Side-chain replacements in a nanobody against an HTH cro/C1-type domain-containing protein

The target was an HTH cro/C1-type domain-containing protein from Pseudomonadota.

Target sequence: MSALIQDSPSPDIVLAKAVLAAREQLGMTQQELADIVGVDRSAVSRWKGAGLRVNSKTGELALLLVRIYRALFALFGGNLEDMRHFLRTDNHHLGGVPLQLMEQVQGLVQVVEYLDAIRGKV

Starting nanobody, numbered sequentially rather than by an antibody scheme: EVQLVESGGGLVQPGGSLRLSCAASGFTFSNYYMSWVRQAPGKGLEWIGRISYSGKASYNPSLKSLVTISRDNSKNTLYLQMNSLRAEDTATYYCAREVHRYQYSGDDDIVERDYWGQGTTVTVSS

Predicted structure:
């Protein structure tokens, strides 16, 4: 047998990397991320090594944040300044500042749906 | 200019309750995390907790069952509710504005309390 079976990283490690990369690109603090996904900030700092359970409430919220990041990346062509500005600026269609709205599950979902709608689901 | 003014301190009996207020002005209050810190006579500063933009509070574990932090962004006001007060809760109570800075190095966020109120004194005595 000449083919090597290459181990894939666990889904939990993949999610942790994705959400932490999204945090970095979006210019979010660890505390802001923790408040959005409903964990203590110290848990965020441990995800890089320990991973983030995909099959958890926290994992579901983290997946929504990654989805927001991807939508923003698509809308703004990867321009980090514009993506970060969107999160921190009052948005009349959403009825508030997206980053602040995202602290509640309903607001997090509203931001996802808004971005999906304007991205290309006309 | 940024101003934070605490109120609601005073003398209270053991077992009593007290609600402190912090009136904020000179900045967009809802854009900042806020915190409560206390200092008992002759002691160092003891962090009580912080509150997020929308009102999610985090607490010093040793005080978590004794205090509740809330905010009303429409009134630019931060609150500290204290229940079942004890003599050891005698202190000057401060509100502070927090600035949380992203660190690229992977270290924890830098947290700075850049503006503080003058404090309000709570005395718990029989």

Every structure and binding outcome described here was computed, not measured.

The first mutant carried D109->H in the binder's CDR3. The aspartate had rested against target T29 and Q30 and hydrogen-bonded to the backbone of Q30 and Q31. Predicted engagement of the target waned sharply relative to the starting design, which remained the incumbent. No reliable bound arrangement emerged. Target Q30 and Q31 begin a helix, where exposed backbone amides typically welcome a carboxylate, and histidine probably could not fill that role.

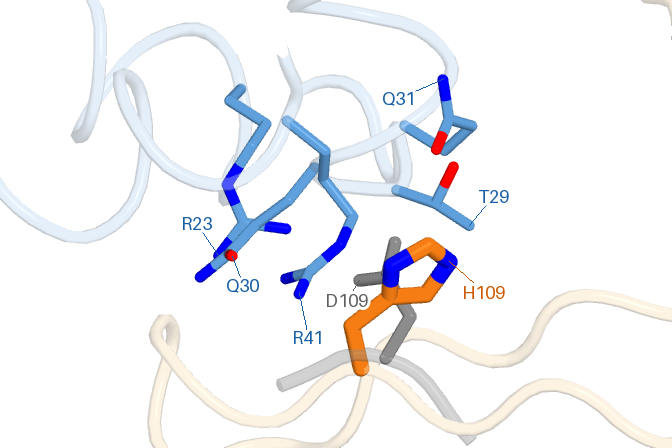
Binder D109->H near target R23, T29, Q30 and Q31, with the old side chain gray, the new one orange and target residues blue. The close-ups each come from a single predicted structure, whose polar contacts are dashed; some don't hold up in repeat predictions, and the text doesn't count them.

Y33->R replaced a CDR1 tyrosine that lay across target Q31, E32 and D35 and hydrogen-bonded to D35. Against the incumbent, this mutant lost heavily on predicted affinity. Its placement on the target was uncertain. Although arginine complements acidic residues in charge, this helical surface may have needed the broad ring more.

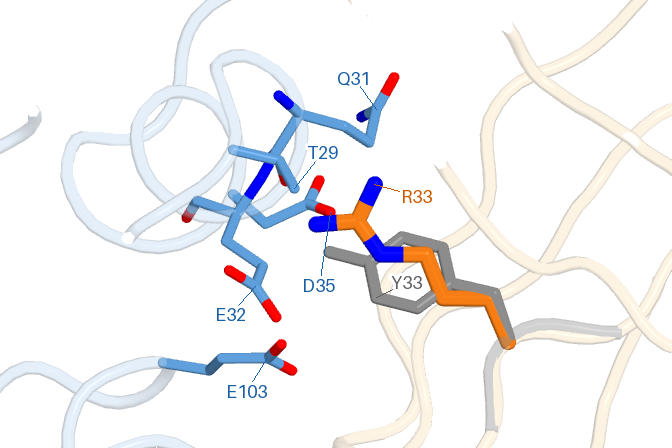
Binder Y33->R with target Q31, E32 and D35.

In CDR3, Y104->E replaced a tyrosine that leaned on target E24. The computed effect on binding was positive, and the mutant became the incumbent. The glutamate made no lasting contact with the target, so the contacts did not explain the gain.

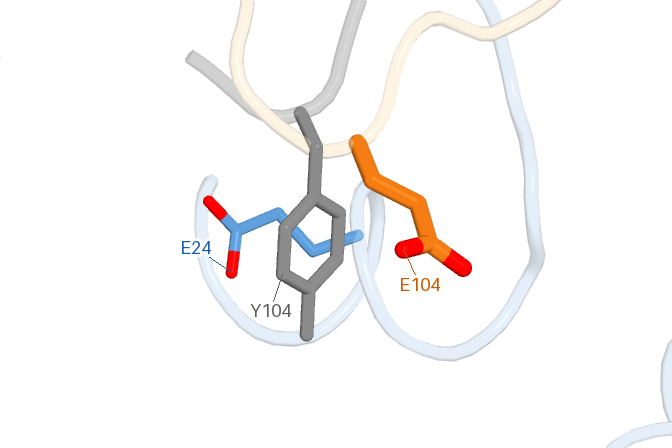
Binder Y104->E beside target E24.

The next mutant combined S30->H in CDR1 with R50->L in CDR2. The serine had only grazed target Q100, as had the arginine target Q31. For modelled binding, the pair was beneficial, and both replacements were kept. Binder H30 hydrogen-bonded to target Q100, binder L50 settled against target Q31, and binder D109 gained a salt bridge to target R23. Any of these might have helped, and neither replacement could be credited alone.

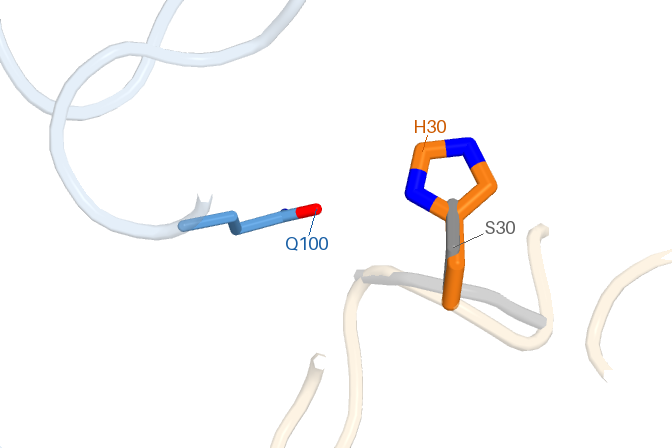
Binder S30->H beside target Q100.

S52->R altered a CDR2 serine that touched target D35 and hydrogen-bonded to target E103. Predicted engagement fell steeply, and serine stayed. The mutant had no dependable docking geometry. Arginine was probably too long for a space where a small hydroxyl already reached its partner.

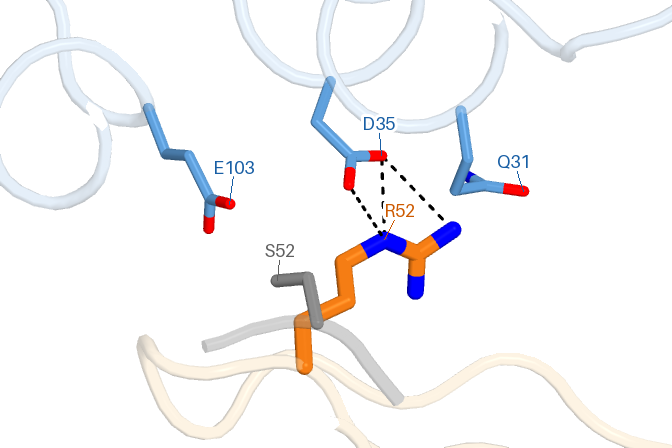
Binder S52->R among target Q31, D35 and E103.

D109->S shortened the CDR3 aspartate, which now paired with target R23 as well as contacting T29, Q30 and the backbone of Q31. This mutant lost to the incumbent by a wide margin in predicted affinity. The serine merely brushed target R41. Binder S58 gained a hydrogen bond to target Q31, but binder S52, Y53 and Y102 lost their packing against target D35, E32 and R23, respectively. Removing the carboxylate apparently unsettled the interface well beyond one residue.

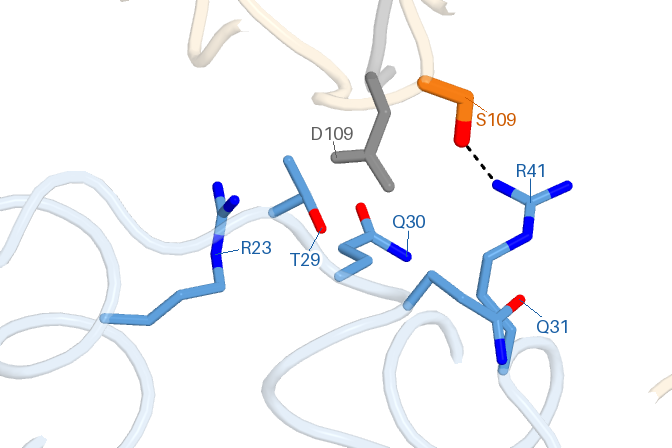
Binder D109->S with target R23, T29, Q30, Q31 and R41.

D109->F put a nonpolar ring in place of the same aspartate, between target R23 and the start of the Q30 helix. The predicted effect on binding was strongly negative, and the incumbent stood. No trustworthy complex was obtained. Phenylalanine's side chain offers neither a charge nor a conventional hydrogen-bond acceptor, and extra surface presumably could not compensate.

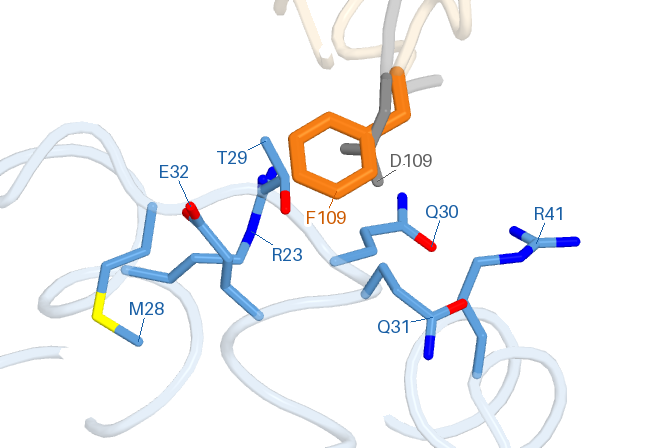
Binder D109->F with target R23, T29, Q30 and Q31.

D108->Y changed the neighboring CDR3 aspartate, which made only glancing contact with target Q30. For computed binding, the replacement was very harmful and was dropped. The binder could not be placed with confidence. So light a contact did not explain the loss, though a bulky ring might have disturbed the loop that presented binder D109.

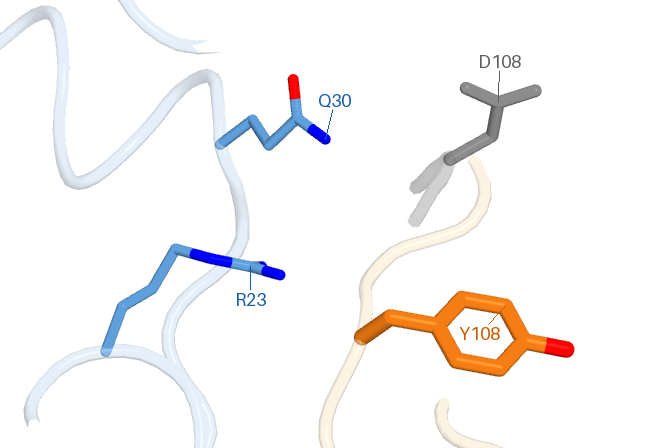
Binder D108->Y near target R23 and Q30.

D109->Y exchanged the aspartate that held target R23 and the backbone of Q30 and Q31 for a ring bearing a hydroxyl. Modelled engagement weakened greatly, leaving the incumbent in place. The bound orientation was unresolved. As with serine, a neutral hydroxyl seemed a poor substitute for a compact negative charge.

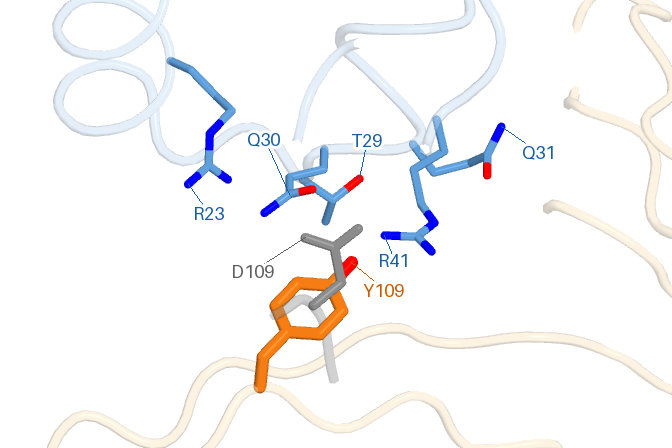
Binder D109->Y with target R23, T29, Q30 and Q31.

Another mutant joined Y33->R in CDR1 to I110->E in CDR3. The tyrosine had covered target Q31, E32 and D35, whereas the isoleucine had no consistent partner on the target. The pair fell far behind the incumbent on predicted affinity, and neither was retained. No convincing binding mode appeared. Loss of the tyrosine was probably sufficient, given the earlier result for Y33->R alone, so the effect of I110->E remained unknown.

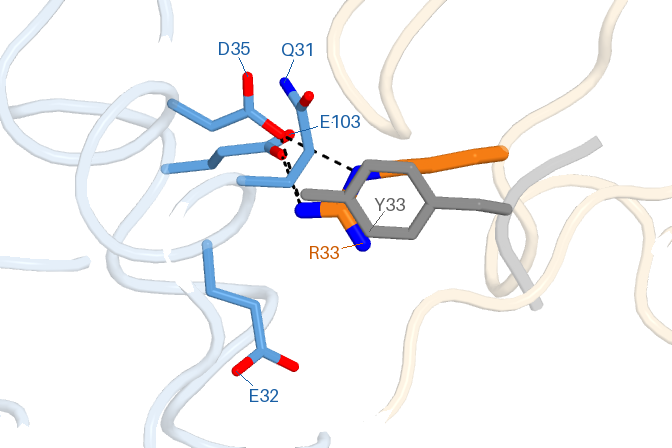
Binder Y33->R facing target Q31, E32, D35 and E103.

Y102->M replaced a CDR3 tyrosine lying against target R23 and E24 in a helix and G27 and M28 in the following loop. Its predicted effect on binding was positive, making this mutant the incumbent. Methionine kept the contacts with target R23, E24 and G27 but not M28. Binder H100 gained packing against target T29, while binder D107 lost a backbone hydrogen bond to target Q30. A flexible nonpolar chain may have let CDR3 settle more comfortably than the rigid ring had.

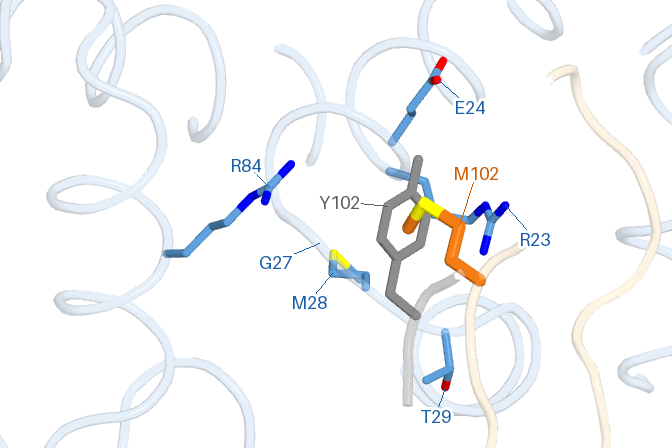
Binder Y102->M with target R23, E24, G27, M28 and T29.

Y33->N put a small amide where the CDR1 tyrosine spanned target Q31, E32 and D35 and hydrogen-bonded to D35. For predicted binding, this was severely harmful, and tyrosine was retained. No well-defined complex resulted. Asparagine and arginine can both donate hydrogen bonds, so their shared outcome suggested that the ring's shape and packing mattered.

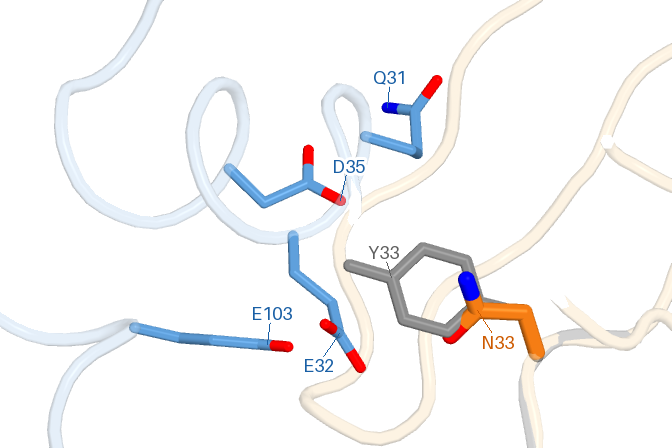
Binder Y33->N with target Q31, E32 and D35.

In CDR2, Y53->L replaced a tyrosine that hydrogen-bonded to target E32 and nestled among E32, Q100 and E103. Predicted engagement waned, and the incumbent was unchanged. Leucine touched target L99 and Q100 and made a backbone hydrogen bond to E103, but no longer reached E32. Binder N31 also lost its hydrogen bond to target Q100. Tyrosine probably served better because it bridged separate helical stretches of the target.

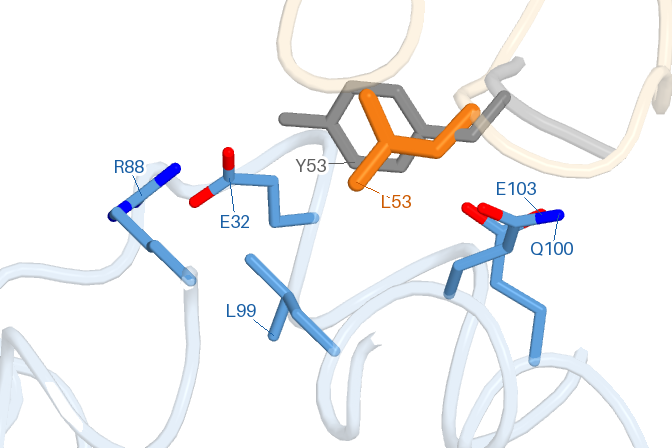
Binder Y53->L among target E32, L99, Q100 and E103.

M102->H replaced the CDR3 methionine resting on target R23, E24 and G27. Against the incumbent, the mutant lost on computed affinity and was set aside. Histidine hydrogen-bonded to target E24 and touched E24, G27 and M28, but gave up R23. Binder E104 also gained a salt bridge to target R84. The added polar contacts apparently did not outweigh methionine's pliable fit, consistent with tyrosine also ranking below methionine.

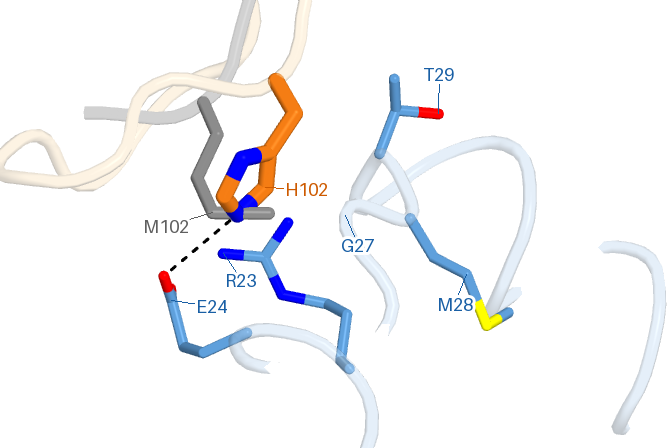
Binder M102->H with target R23, E24, G27 and M28.

D108->F replaced a CDR3 aspartate that, in this incumbent, hydrogen-bonded to target Q30 and S45. The modelled effect on binding was strongly negative, so aspartate stayed. The mutant's position on the target was unreliable. Phenylalanine could not supply those bonds, but tyrosine had fared badly even when the aspartate made little contact, so bulk or lost charge in this loop was a plausible common cause.

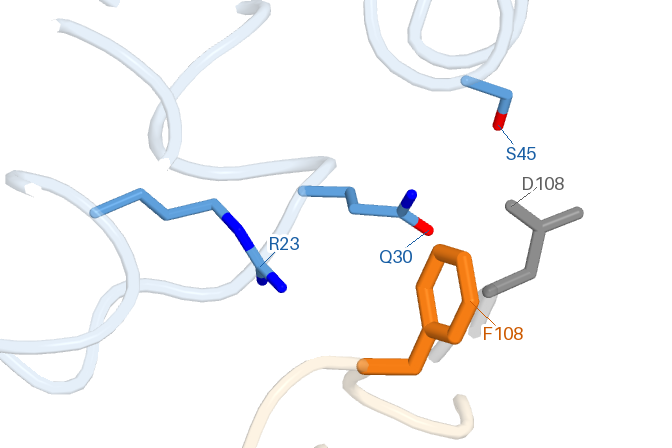
Binder D108->F near target R23, Q30 and S45.

The best design overall carried S30->H, R50->L, Y102->M and Y104->E. It ranked far above the start in predicted binding, and its interface was modelled with confidence.

Final sequence: EVQLVESGGGLVQPGGSLRLSCAASGFTFHNYYMSWVRQAPGKGLEWIGLISYSGKASYNPSLKSLVTISRDNSKNTLYLQMNSLRAEDTATYYCAREVHRMQESGDDDIVERDYWGQGTTVTVSS

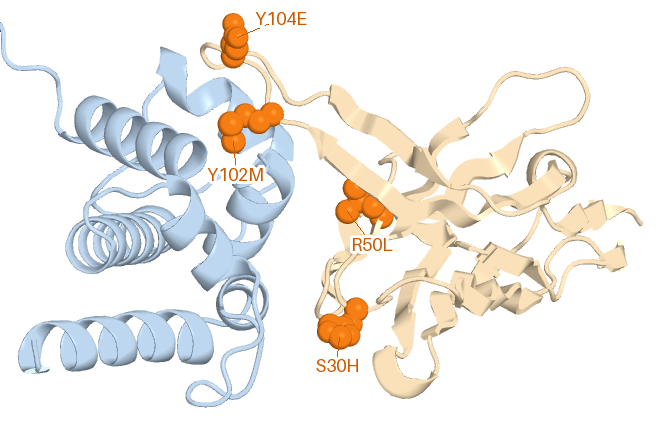
The whole final complex, with the target pale blue, the binder pale orange and side chains that differ from the start as orange spheres.

Taken together, the predictions favored a binder with aspartate at 109, meeting target R23 and the helix start at Q30, and another aspartate at 108. They favored tyrosine at binder 33, across target Q31, E32 and D35, and at binder 53, between target E32 and the Q100 region. A small serine at binder 52 suited target E103, which the unvaried binder residues S54 and K56 also contacted. Elsewhere in the binder, they preferred flexible methionine at 102, glutamate over tyrosine at 104, and H30 with L50 as a pair. They argued against rings at 108 or 109, serine at 109, giving up the tyrosine at 33 or 53, and placing arginine at 33 or 52 merely because the facing surface was acidic.